# Side-chain swaps in an antibody Fv against a deformylase ACT domain

The target is the ACT domain of formyltetrahydrofolate deformylase from Bacillus subtilis.

Target sequence: RLLVSCPDQPGIVSAVSAFLFEHGANIIESNQYTTDPEGGRFFLRIEFDCAGIREKKSSLQAAFASVAEKFDMTWSLTLASE

Starting Fv, numbered sequentially along each chain (H: marks heavy, L: light, and target residues have no prefix): VH: QVQLQESGPGLVKPSETLSLTCTVSGFSVKDHELHWVRQAPGKGLEWLGVIFIFGYTDYNTPFTSRLTISVDTSKNQFSLKLSSVTAADTAVYYCARIGRGSELHWGQGTLVTVSS VL: EIVLTQSPDFQSVTPKEKVTITCRASQSIFKKLHWYQQKPDQSPKLLIKHASELASGIPSRFSGSGSGTDFTLTINSLEAEDAATYYCQQSVMFPLTFGQGTKLEIK

All structures and binding outcomes here are computer predictions, not measurements.

## L:F94L

Problem: How does the L:F94L candidate bind compared with the starting design, our template?

Solution: It is predicted to bind more weakly. In CDR-L3, L:Phe94 rests against Thr74, Trp75 and Ser76. Leucine keeps the backbone hydrogen bond to Trp75 but loses the packing against it, suggesting that the broad ring matters. The template stays.

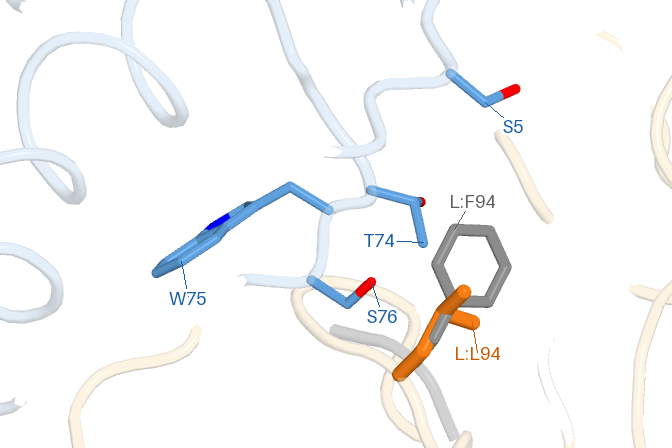
L:F94L beside Ser5, Thr74, Trp75 and Ser76, with the old side chain gray, the new one orange and target residues blue. The close-ups each come from a single predicted structure, whose polar contacts are dashed; a bond that most other predictions lack is treated as absent in the text.

## L:F94Y

Problem: Imagine the template with only L:F94Y changed. How would its affinity compare?

Solution: Predicted affinity is comparable. Tyrosine preserves the backbone bond and the packing with Thr74, Trp75 and Ser76, which fits a preference for an aromatic ring. Phenylalanine is retained.

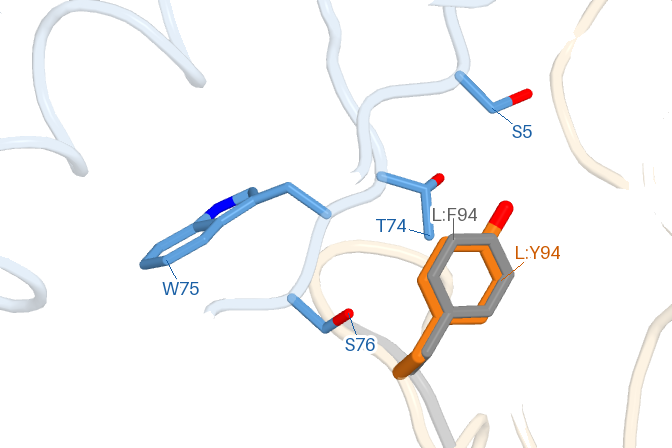
L:F94Y with target residues Thr74, Trp75 and Ser76.

## H:E33R and H:F54L

Problem: What do H:E33R and H:F54L do to affinity?

Solution: They lower it sharply in the model. In CDR-H1, H:Glu33 hydrogen-bonds to Ser5, whereas arginine loses that bond and puts a positive charge beside Arg41. In CDR-H2, H:Leu54 gives up phenylalanine's contact with Tyr33. Repulsion is a plausible cause, though the swaps are not separated. Neither is kept.

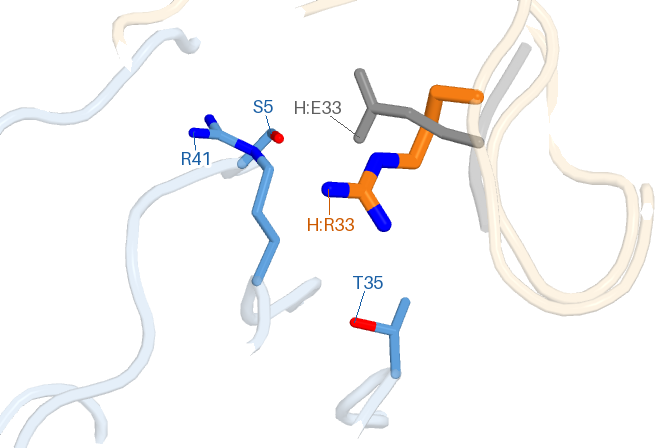
H:E33R with target residues Ser5, Thr35 and Arg41.

## H:Y56D and H:G99F

Problem: Are H:Y56D and H:G99F together a help, a hindrance or neither?

Solution: A predicted hindrance. H:Tyr56 in CDR-H2 hydrogen-bonds to Asn31 and lies against Phe43 and Arg45. Aspartate forms salt bridges with Arg1 and Arg45 but leaves Asn31 and Phe43. In CDR-H3, H:Phe99 loses glycine's backbone bond to Arg41. Either loss might outweigh the new charge pairs, and the template stands.

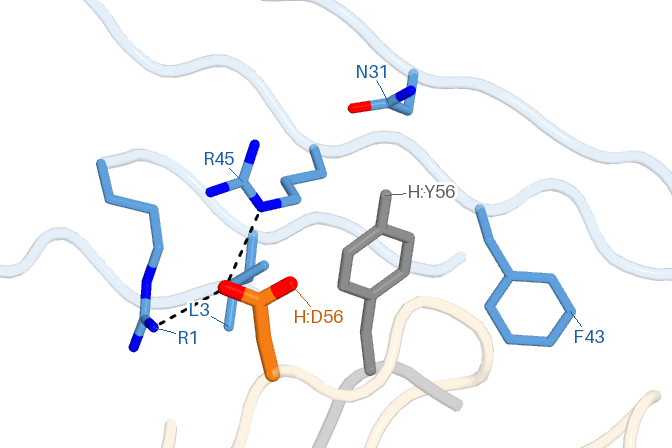
H:Y56D among Arg1, Leu3, Asn31, Phe43 and Arg45.

## H:Y56K

Problem: How does the H:Y56K candidate bind relative to the template?

Solution: More weakly, the model predicts. Lysine still reaches Phe43 and Arg45, but it loses Asn31 and brings a like charge close to Arg45. The missing hydrogen bond and the repulsion probably both contribute, and tyrosine stays.

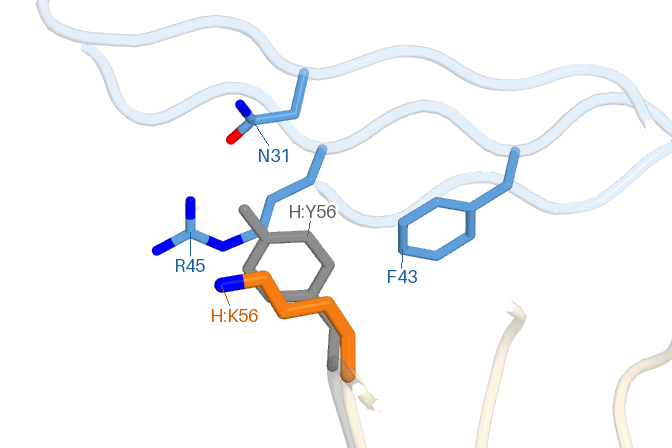
H:Y56K beside Asn31, Phe43 and Arg45.

## H:Y56R and L:L96W

Problem: Suppose a candidate differs only by H:Y56R and L:L96W. Where would its affinity stand?

Solution: Its computed affinity is far lower. H:Arg56 abandons tyrosine's partners for Leu3 and the similarly charged Arg1. In CDR-L3, L:Trp96 presses against Thr74, which leucine only grazed. Losing the ring at H:56 again looks costly, but the bulky tryptophan may share the blame. Both swaps are dropped.

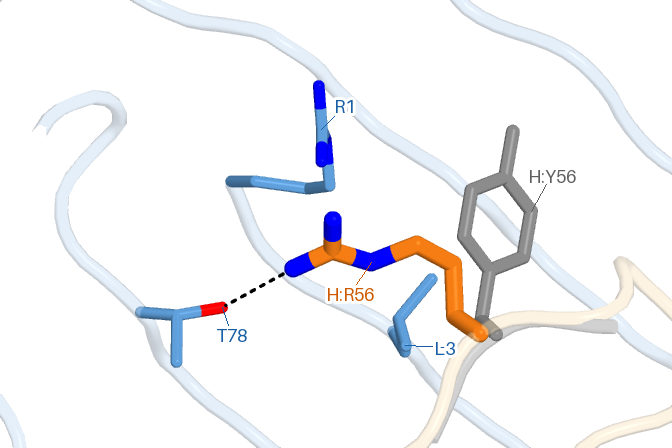
H:Y56R near Arg1, Leu3 and Thr78, with the old binder laid onto the new pose.

## H:D31R and H:F54G

Problem: What happens to affinity with H:D31R and H:F54G?

Solution: Predicted affinity rises, and this candidate becomes the template. In CDR-H1, H:Asp31 only brushes Thr35, and arginine similarly skims Thr35 and Asp36. H:Gly54 has little of phenylalanine's contact with Tyr33, but H:Tyr56 now meets that residue and H:Ile53 gains Thr34. Glycine may let the loop settle closer, and arginine may suit the acidic Asp36. Neither swap can be credited alone.

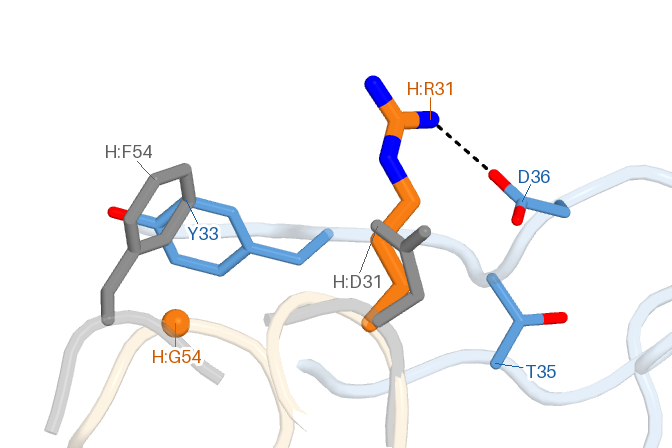
H:D31R and H:F54G with target residues Tyr33, Thr35 and Asp36.

## H:D58F and L:M93Q

Problem: Do H:D58F and L:M93Q help or hinder binding?

Solution: Neither, according to the prediction. In CDR-H2, H:Phe58 keeps aspartate's contact with Leu3 and adds Ser76. In CDR-L3, L:Gln93 lies against Trp75 as methionine does. The extra packing brings no net gain, and the pair is set aside.

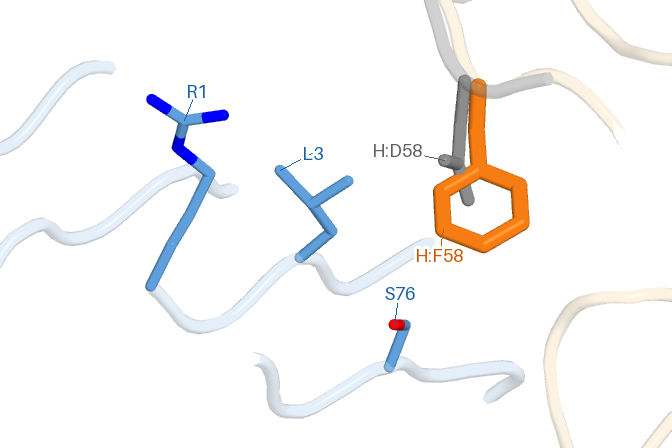
H:D58F near Arg1, Leu3 and Ser76.

## L:F30M

Problem: How does the L:F30M candidate compare with the template in binding?

Solution: It is expected to bind about as well. Both side chains at this CDR-L1 position lean on Glu69, so a flexible hydrophobic chain apparently serves in place of the ring. The template is unchanged.

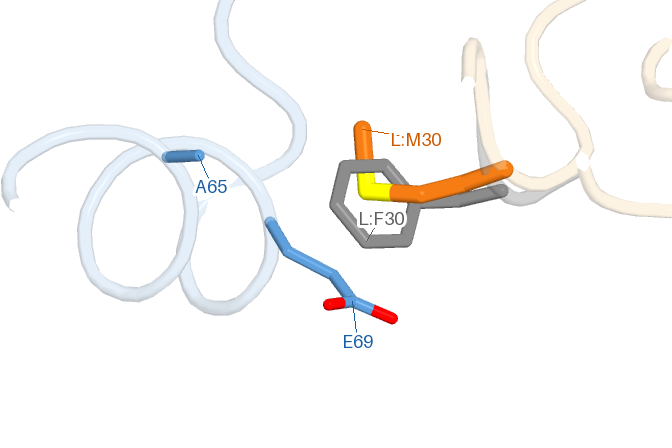
L:F30M beside Ala65 and Glu69.

## H:Y56W

Problem: Picture the template with H:Y56W alone. How would affinity compare?

Solution: It is roughly unchanged in the model. Tryptophan covers Asn31, Phe43 and Arg45, though it loses the Tyr33 contact and the hydrogen bond to Asn31. Set beside the charged replacements, this suggests that aromatic packing matters more than that bond. Tyrosine remains.

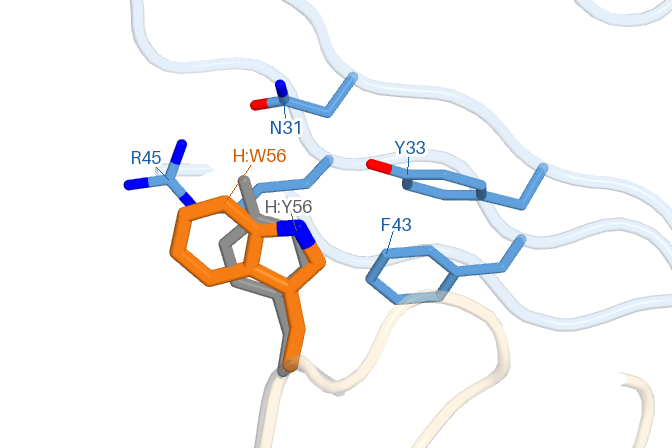
H:Y56W among Asn31, Tyr33, Phe43 and Arg45.

## H:D58N and H:I98S

Problem: What effect do H:D58N and H:I98S have on affinity?

Solution: Predicted affinity holds steady. H:Asn58 touches Leu3 just as aspartate does. H:Ile98 in CDR-H3 hardly reaches Arg41, and serine makes no lasting target contact. A salt bridge appears between H:Glu33 and Arg41 without a net benefit, and neither swap is carried forward.

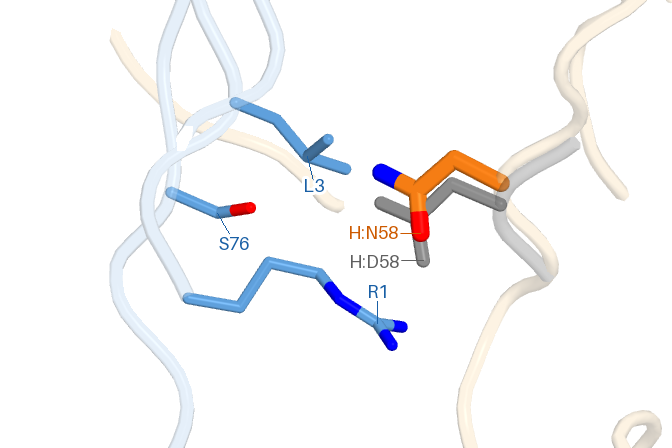
H:D58N near Arg1, Leu3 and Ser76.

## H:E33D

Problem: What is the verdict on H:E33D: help, hindrance or neither?

Solution: A help to predicted binding, and it joins the template. The shorter acid keeps the hydrogen bond to Ser5 and adds a salt bridge with Arg41, although H:Arg100 and H:Ser102 lose their bonds to that arginine. Elsewhere, H:Ile53 gains Phe42 and L:Lys32 bonds to Thr74. Since the previous candidate bridges to Arg41 without improving, the benefit may lie in aspartate's fit as well as its charge.

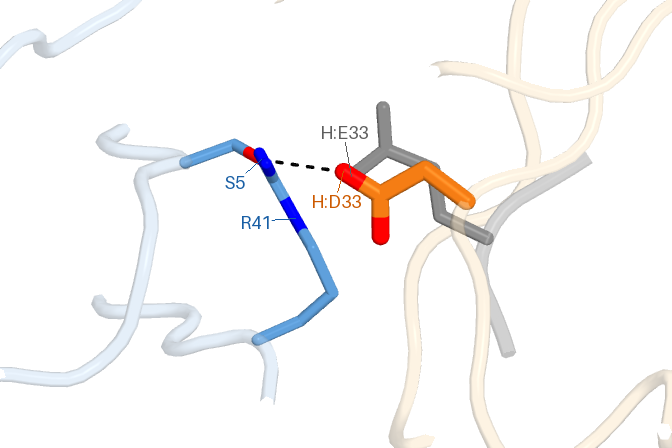
H:E33D with target residues Ser5 and Arg41.

## L:V92F

Problem: How does the L:V92F candidate bind next to the updated template?

Solution: It is predicted to bind more tightly and becomes the template. L:Val92 in CDR-L3 holds Trp75 through a backbone hydrogen bond. Phenylalanine keeps this bond and settles against Trp75 and the helical Ala65 and Ala68, probably burying nonpolar surface that valine cannot reach.

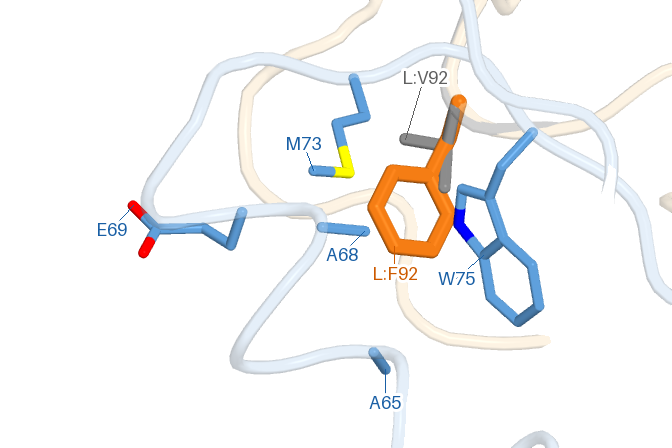
L:V92F among Ala65, Ala68, Glu69, Met73 and Trp75.

## H:G99W and L:F94V

Problem: Imagine adding just H:G99W and L:F94V. How would affinity change?

Solution: Modelled affinity is much lower. L:Val94 retains the backbone bond to Trp75 but loses the ring's packing with Thr74 and Trp75, echoing the leucine candidate. H:Gly99 grazes Arg41, while tryptophan finds no steady partner. Its bulk may add to the cost, and both swaps are discarded.

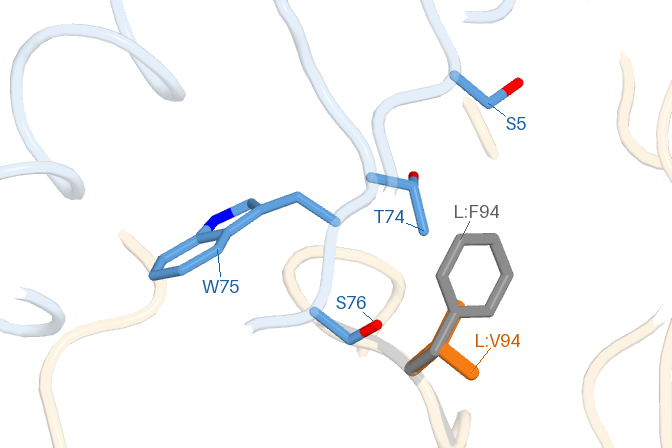
L:F94V beside Ser5, Thr74, Trp75 and Ser76.

## H:F52H and L:S91Q

Problem: What do H:F52H and L:S91Q do to affinity?

Solution: They lower predicted affinity. H:Phe52 in CDR-H2 contacts Ser5 and Phe43, and the more polar histidine keeps only Phe43. The salt bridge from H:Asp33 to Arg41 also disappears. In CDR-L3, L:Gln91 preserves serine's backbone bond to Thr74. The losses point toward the heavy chain, but either swap could be responsible. The template stays.

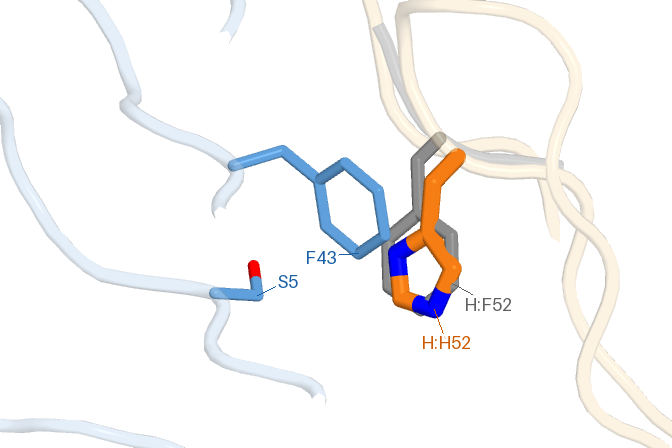
H:F52H with target residues Ser5 and Phe43.

## L:S91T

Problem: Is L:S91T a help, a hindrance or neither?

Solution: Neither, really, in the model. Threonine makes the same hydrogen bond to Thr74 as serine. That bond uses the binder's backbone, which may explain why an extra methyl group matters little. Serine is kept.

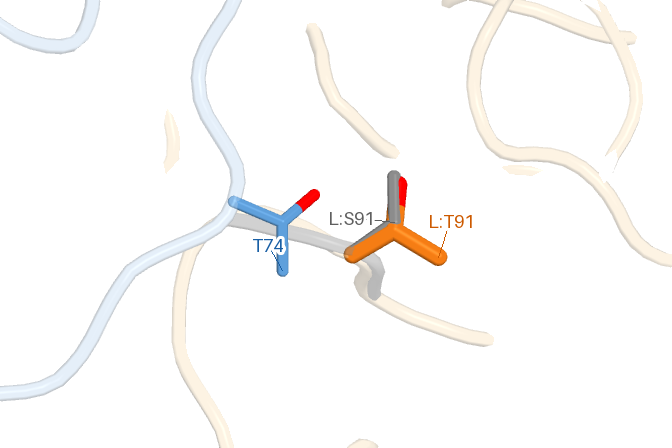
L:S91T beside Thr74.

## What this target wants from a binder

The best design carries H:D31R, H:E33D, H:F54G and L:V92F. It is predicted to bind far better than the start, with a confidently modelled interface.

Final sequence: VH: QVQLQESGPGLVKPSETLSLTCTVSGFSVKRHDLHWVRQAPGKGLEWLGVIFIGGYTDYNTPFTSRLTISVDTSKNQFSLKLSSVTAADTAVYYCARIGRGSELHWGQGTLVTVSS VL: EIVLTQSPDFQSVTPKEKVTITCRASQSIFKKLHWYQQKPDQSPKLLIKHASELASGIPSRFSGSGSGTDFTLTINSLEAEDAATYYCQQSFMFPLTFGQGTKLEIK

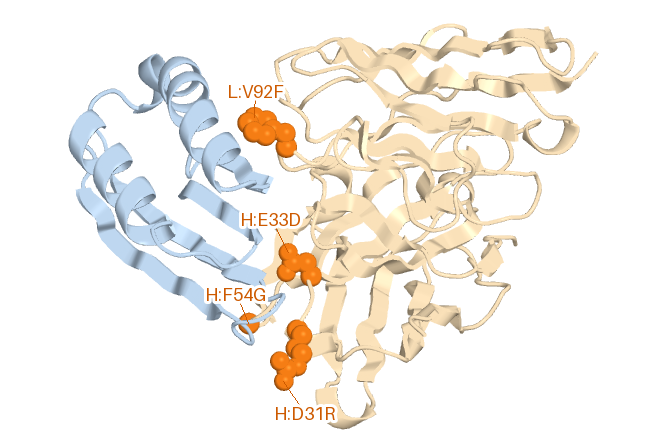
The whole final complex, with the target pale blue, the binder pale orange and side chains that differ from the start as orange spheres.

On the light chain, the predictions favor backbone hydrogen bonds from L:91, L:92 and L:94 to the strand bearing Thr74 and Trp75, reinforced by aromatic side chains. Phenylalanine at L:92 reaches the neighboring helix, and either phenylalanine or tyrosine suits L:94.

On the heavy chain, they favor a short acid at H:33 for Ser5 and Arg41, and an aromatic ring at H:56 over Phe43 and Arg45. H:Phe52 and H:Ile53 supply further packing around Phe43. H:Arg31, which forms a salt bridge with Asp36 in the final model, and H:Gly54 are supported only as a pair.

The model tolerates methionine at L:30, threonine at L:91 and the paired swaps tried at H:58, H:98 and L:93. It argues against smaller aliphatic residues at L:94 and charged ones at H:56. Arginine at H:33, bulky rings at H:99 or L:96, and H:His52 with L:Gln91 also look best avoided, though that evidence comes only from paired swaps.